Designing a minibinder against the N-terminal domain of arginine kinase

How do you cover a surface where acidic side chains sit among aromatic and aliphatic ones? Burying nonpolar groups is generally favorable, but carboxylates and exposed backbone need water or another polar partner. That is the problem at this site on the phosphagen kinase N-terminal domain of arginine kinase from Anthopleura japonica.

Target sequence: KSKNAFPDPLNDPKCNPKSLVKKYLTPKVFESLKNKKTKLGITLWDCINSGVVNLDSGVGVYAGDEESYTLFGPLFDAIIEDYHS

Starting binder, 68 residues: GSRKYDYVLIYQPRTKTLAIFRLADREKVARVKASAADLLGFGYSLEQITGFALASKDKVAEILRRLQ

Predicted structure:
């Protein structure tokens, strides 16, 4: 299976239930972002890889470059809004 | 919840560039040179440096004063 499939480890029972990437990277958000790439070549997977690999992560998402914040805004905005609520 | 932060900080270690965006509208309000050590000195963790960090208006003012 390719990286066009939803990241299965986020559904693993061992995944931190408070992981923000787990909470906000819904299938709908994933589908809207999965094929996007920044000018420097950063993909959604680059931004979520740590949270997918490290199941005890609390945030699980990283901006690979400054364009990532804007390009993957649907994910970053939701996670950041959690800090405001 | 209460609002504690008005800005998000995105650090690019390859170019040693800190971009600061206003949360309300995603406007990039500054782009300055910075090292990871600078960000550690402002109290940010390695996780925040590699991911994103949040900042109050006062914190952004401090950062820009020190790094400009």
């Amino acid at each position: 299976k390719s990286k066009n499939a939803f990241p299965d480890p986020l559904n693993d029972p061992k995944c931190n239930p408070k992981s923000l990437v787990k909470k906000y990277l819904t299938p709908k958000v994933f589908e809207s972002l999965k094929n996007k790439k920044t000018k420097l070549g950063i993909t959604l997977w680059d931004c979520i890889n740590s949270g997918v690999v490290n199941l005890d992560s609390g945030v699980g998402v990283y901006a690979g470059d400054e364009e990532s914040y804007t390009l993957f805004g649907p994910l970053f905005d939701a996670i950041i809004e959690d800090y405001h609520s | 919840g209460s609002r504690k932060y008005d800005y998000v900080l995105i650090y690019q270690p390859r170019t040693k560039t800190l971009a600061i965006f206003r949360l309300a509208d995603r406007e990039k309000v500054a782009r300055v040179k910075a090292s990871a050590a600078d960000l550690l000195g402002f109290g940010y963790s390695l996780e925040q440096i590699t991911g994103f960090a949040l900042a109050s208006k006062d914190k952004v003012a401090e950062i820009l004063r020190r790094l400009q």

All structures and binding effects here are computed, and none is measured. Each design adds replacements to the running best, initially the starting binder. Residues belong to the binder unless assigned to the target.

1. Q12N + R14I + E47W shortens an amide in the first strand and trades charged residues in a loop and the second helix for hydrophobic ones. The starting binder has no reliable placement on the target, so what its residues touch is unknown. The set is predicted to be harmless but no help, and it is dropped. Placement remains uncertain, which suggests that extra hydrophobic surface is not enough in itself.

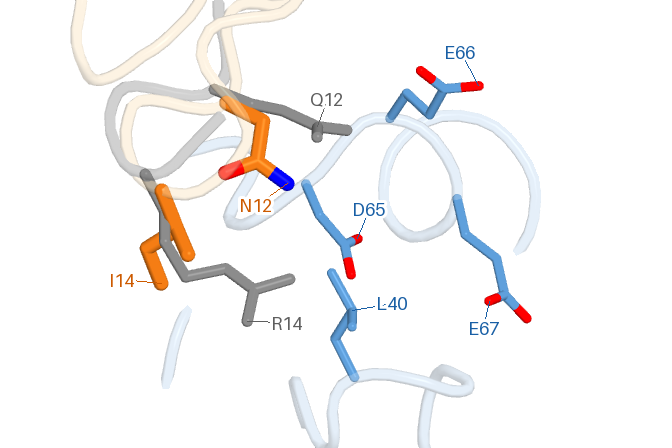
Q12N and R14I, with old side chains in gray, new ones in orange, and target Leu40, Asp65, Glu66 and Glu67 in blue. In every panel, a dashed line is a polar contact in that particular model; only those that persist from model to model count as bonds in the text.

2. I10L + L46V + Q68R moves a branch point in the first strand, trims a side chain in the second helix and adds a positive charge at the C-terminus. Predicted stability stays about level, and the running best is unchanged. No dependable contacts emerge, perhaps because two of the replacements alter the chemistry so little.

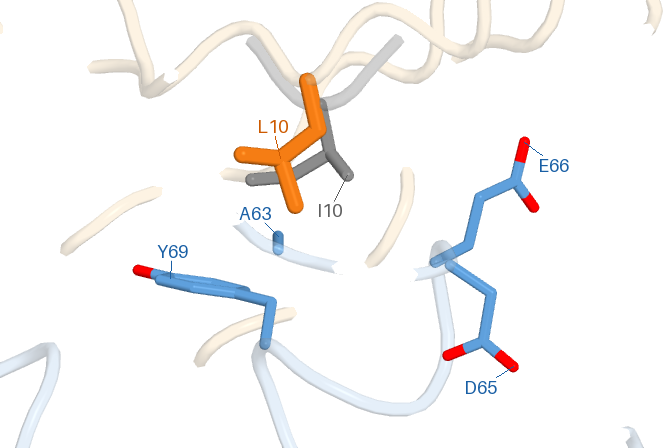
I10L with target Ala63, Asp65, Glu66 and Tyr69.

3. V8I + I10L + R14S + T50K reshapes two aliphatic residues in the first strand, removes the loop charge of Arg14 and puts a lysine in the second helix. Together they are predicted to destabilize the complex. There is no trustworthy pose to explain why, and no single replacement can be blamed.

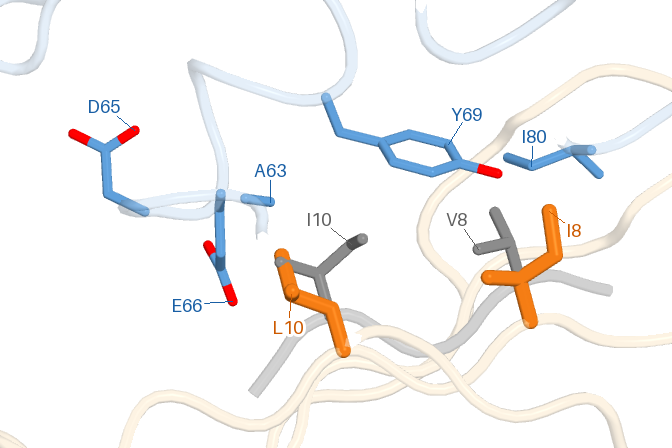
I10L and V8I with target Ala63, Asp65, Glu66, Tyr69 and Ile80.

4. I10R + K28Y + R31N + L54R puts arginine at two hydrophobic strand positions, while loop residue Lys28 and third-strand Arg31 lose their charges. This redistribution is predicted to be harmful. Contacts remain unresolved, but it may be that positive charge suits this acidic target only in particular places and substitutes poorly for nonpolar strand surface.

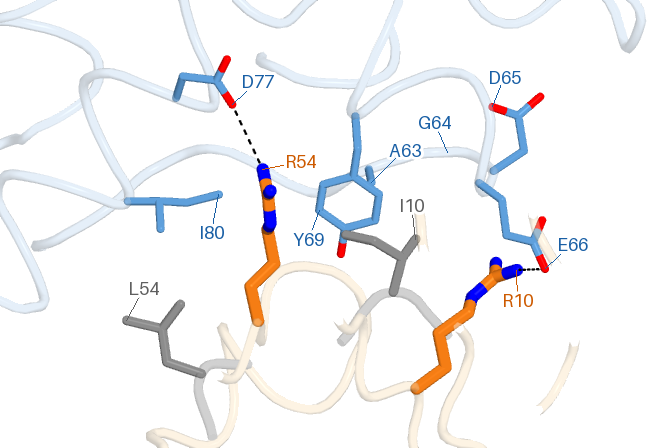
L54R and I10R with target residues including Ala63, Glu66, Tyr69, Asp77 and Ile80.

5. F21Y + T50K adds a hydroxyl to Phe21 in the second strand and replaces helical Thr50 with a long, charged side chain. The pair is predicted to be neutral and is not kept. The binder still has no settled position, though the result hints that T50K alone does not account for the loss in design 3.

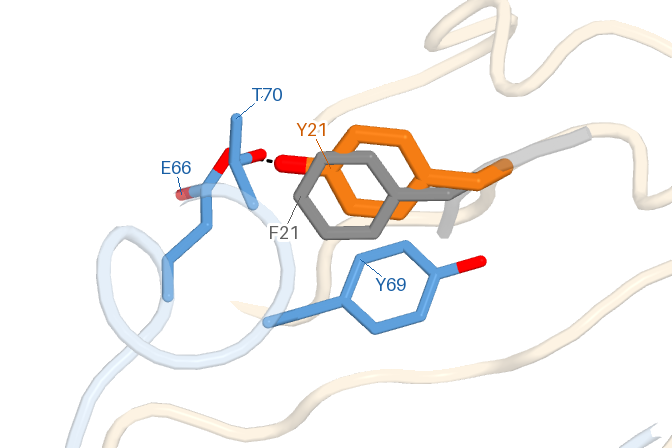
F21Y with target Glu66, Tyr69 and Thr70.

6. Y5N + R14V shrinks two loop residues, turning an aromatic ring into a small amide and an arginine into a short hydrophobe. The complex is predicted to be about as stable as before, so the starting binder stays. With neither version reliably placed, this says little about what these side chains could do in a formed interface.

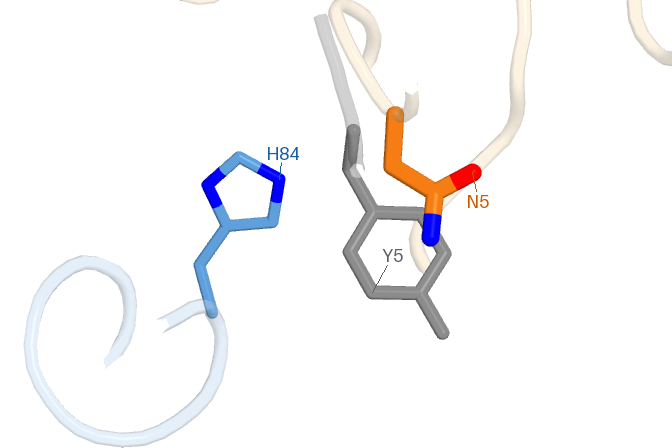
Y5N with target His84.

7. V8Y + I10T changes two residues on the same face of the first strand, making one much bulkier and the other smaller and more polar. The predicted effect is destabilizing. Disruption of a continuous aliphatic patch is a plausible reason, although there are no firm contacts to confirm it.

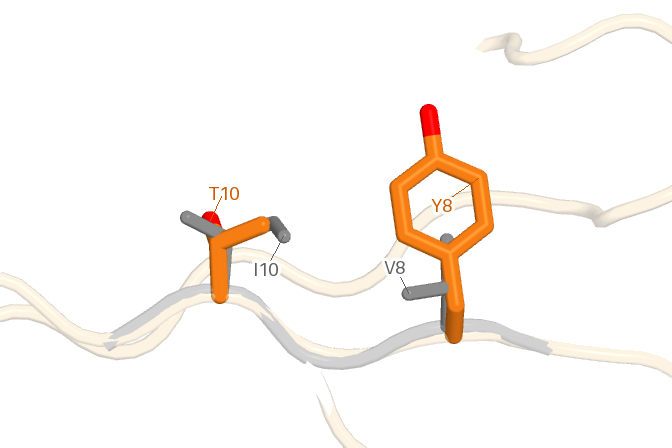
I10T and V8Y, with the old binder laid onto the new pose and no target residue near enough to draw.

8. Q12D + L23T + L54S introduces an acid in the first strand and swaps leucines in a loop and the fourth strand for small hydroxyl-bearing residues. The combination is predicted to be harmless, with no gain to carry forward. Its pose is undetermined, and losing two leucines may cost little while the binder lacks a defined seat.

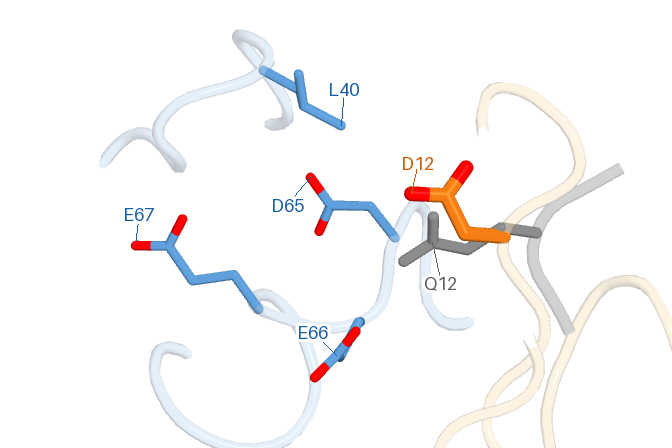
Q12D with target Leu40, Asp65, Glu66 and Glu67.

9. F21Y + L23Y + K28E + G51V places tyrosines in the second strand and the following loop, reverses the charge of Lys28 and gives helical Gly51 a branched side chain. These replacements are predicted to harm the complex. Valine fits poorly in many places that glycine occupies, and glutamate could repel an acidic surface, but both ideas are conjecture without a secure pose.

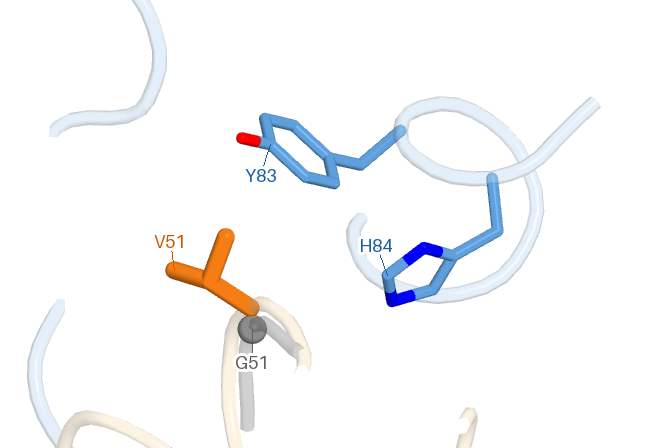
G51V with target Tyr83 and His84, the old binder laid onto the new pose.

10. V8L + L23M lengthens a first-strand side chain and makes a loop side chain more flexible, keeping both nonpolar. The prediction is essentially unchanged, and so is the running best. These positions seem to tolerate modest hydrophobic exchanges, which still leave the binding geometry unclear.

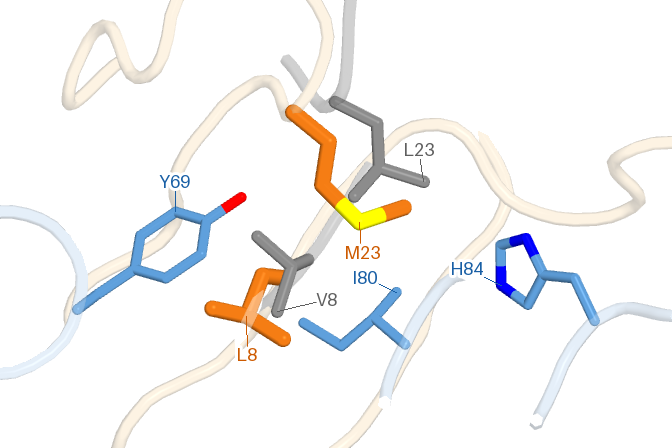
V8L and L23M with target Tyr69, Ile80 and His84.

11. G1N + A19Y adds an amide side chain at the N-terminus and replaces a methyl group in the second strand with a phenol. The pair is predicted to be neither helpful nor harmful and is set aside. Nothing shows that the large new ring finds a steady partner.

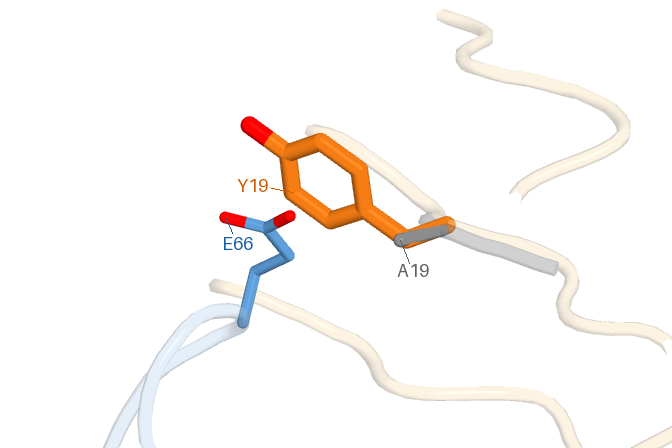
A19Y with target Glu66.

12. Y5N + Q12Y + R31H + F52V removes aromatic rings from two loops, adds one to the first strand and puts a shorter, mostly neutral histidine in the third strand. The set is predicted to destabilize the complex, again without interpretable contacts. Because Y5N is tolerated in design 6, suspicion falls more on the other three replacements.

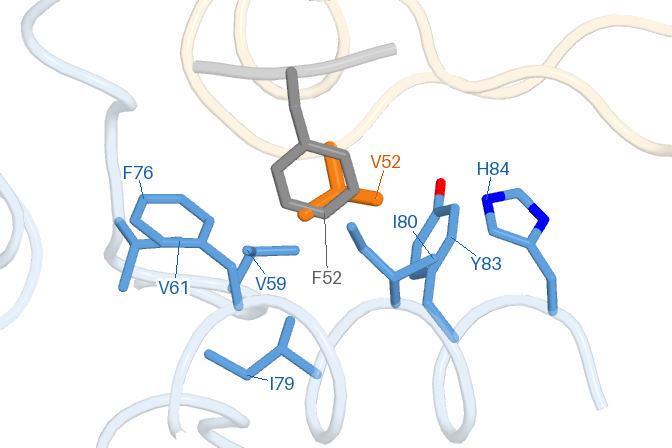
F52V with target Val59, Val61, Phe76, Ile79, Ile80, Tyr83 and His84.

13. Q12T + L46E + T50F puts a short, branched polar residue in the first strand, and an acid and an aromatic ring in the second helix. The old residues, still those of the starting binder, have no assignable contacts. This design is predicted to stabilize the complex by a large margin and becomes the running best. A defined pose now appears, with Thr12 resting against target Asp65 and hydrogen bonding to the backbone of target Glu66. Phe50 lies against target Tyr62, while Glu46 has no consistent partner. Threonine favors strands and can satisfy a backbone group at short range, and phenylalanine offers a broad face to a tyrosine, so the two may anchor the binder along the same target loop. Their contributions cannot be separated, and Glu46 could also help indirectly.

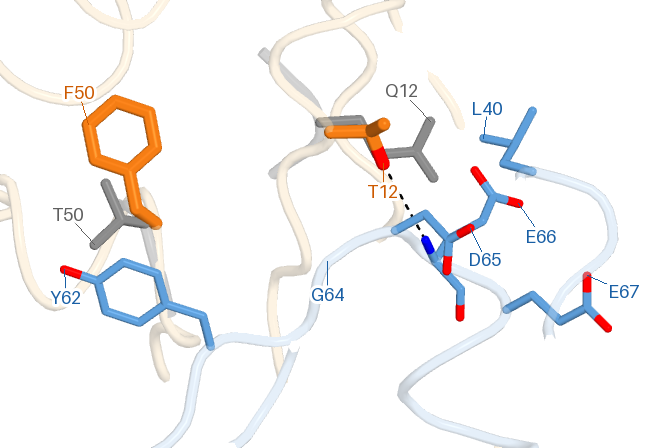
Q12T and T50F with target Leu40, Tyr62, Gly64, Asp65, Glu66 and Glu67.

14. R3N + Y11W changes a loop arginine that forms a salt bridge with target Glu81 and leans on target His84, along with a first-strand tyrosine that only grazes target Ala63. The pair is predicted to be helpful and is carried forward. Asn3 keeps no steady contact, and Trp11 meets target Ala63 as lightly as the tyrosine does. Elsewhere, the backbone hydrogen bond to that alanine shifts from Gly51 to Phe50. The binder may be settling differently against the loop, but the contacts of the replaced residues do not explain the gain.

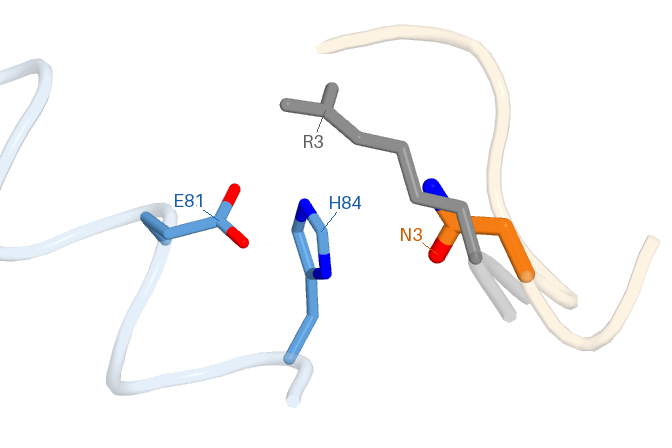
R3N with target Glu81 and His84.

15. S2P + E27R + S35T + Q48E alters three loop residues that have no lasting target contact, plus Gln48 in the second helix, which brushes target Tyr83. The set is predicted to stabilize the complex and gives a new running best. Pro2, Arg27 and Thr35 find no steady partners, and Glu48 remains at the fringe of target Tyr83, so direct contacts offer no explanation. A stiffer N-terminus or longer-range attraction between Arg27 and the acidic site might contribute.

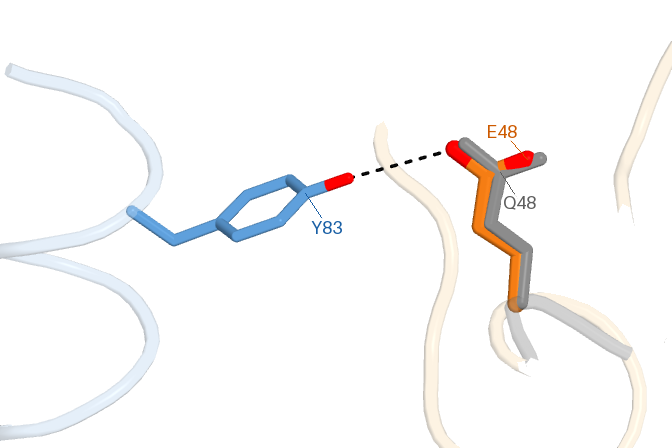
Q48E with target Tyr83.

The best overall is design 15, which carries S2P + R3N + Y11W + Q12T + E27R + S35T + L46E + Q48E + T50F. It is predicted to form a far more stable complex than the starting binder, with moderate confidence in the modelled interface.

Final sequence: GPNKYDYVLIWTPRTKTLAIFRLADRRKVARVKATAADLLGFGYSEEEIFGFALASKDKVAEILRRLQ

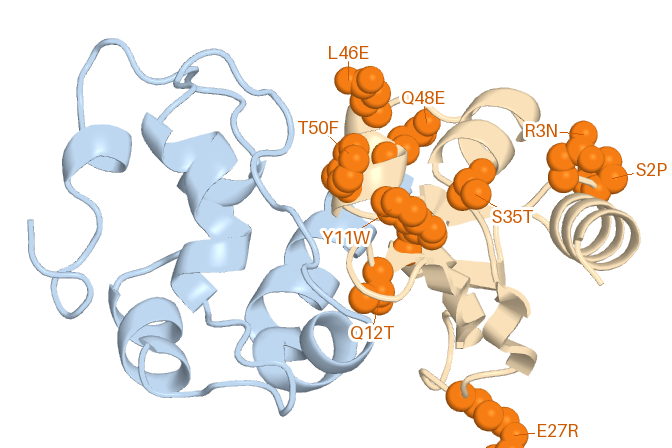
The final complex, with the target in pale blue, the binder in pale orange and side chains that differ from the start as orange spheres.

The predictions favor a hydrophobic center, much of it supplied by original residues. Phe52 nestles among target Val59, Val61, Phe76, Ile79, Ile80 and Tyr83, a setting that suits a large nonpolar ring. Aliphatic Val8 and Ile10 join aromatic Phe21 around target Tyr69. Leu54 covers target Tyr83 and, with Tyr5 and Leu23, meets target His84.

Along the target's loop, the favored arrangement has an aromatic ring at binder position 50 against target Tyr62 and a small hydrogen-bonding residue at position 12 beside target Asp65. Basic residues handle the polar surroundings. Lys28 and Arg31 form salt bridges with target Glu66, Arg26 pairs with target Asp77, and Arg14 hydrogen bonds to the backbone of target Leu40. Not every salt bridge appears necessary, since the one from Arg3 is lost in a design with better predicted stability.

The predictions argue for caution with polar or charged residues at binder position 10, a bulky ring at 8, arginine at 54, branching at 51, a smaller side chain at 52, and loss of positive charge at 28 or 31. Each occurs in a set predicted to be harmful, but none is tested alone, so these warnings remain inferences.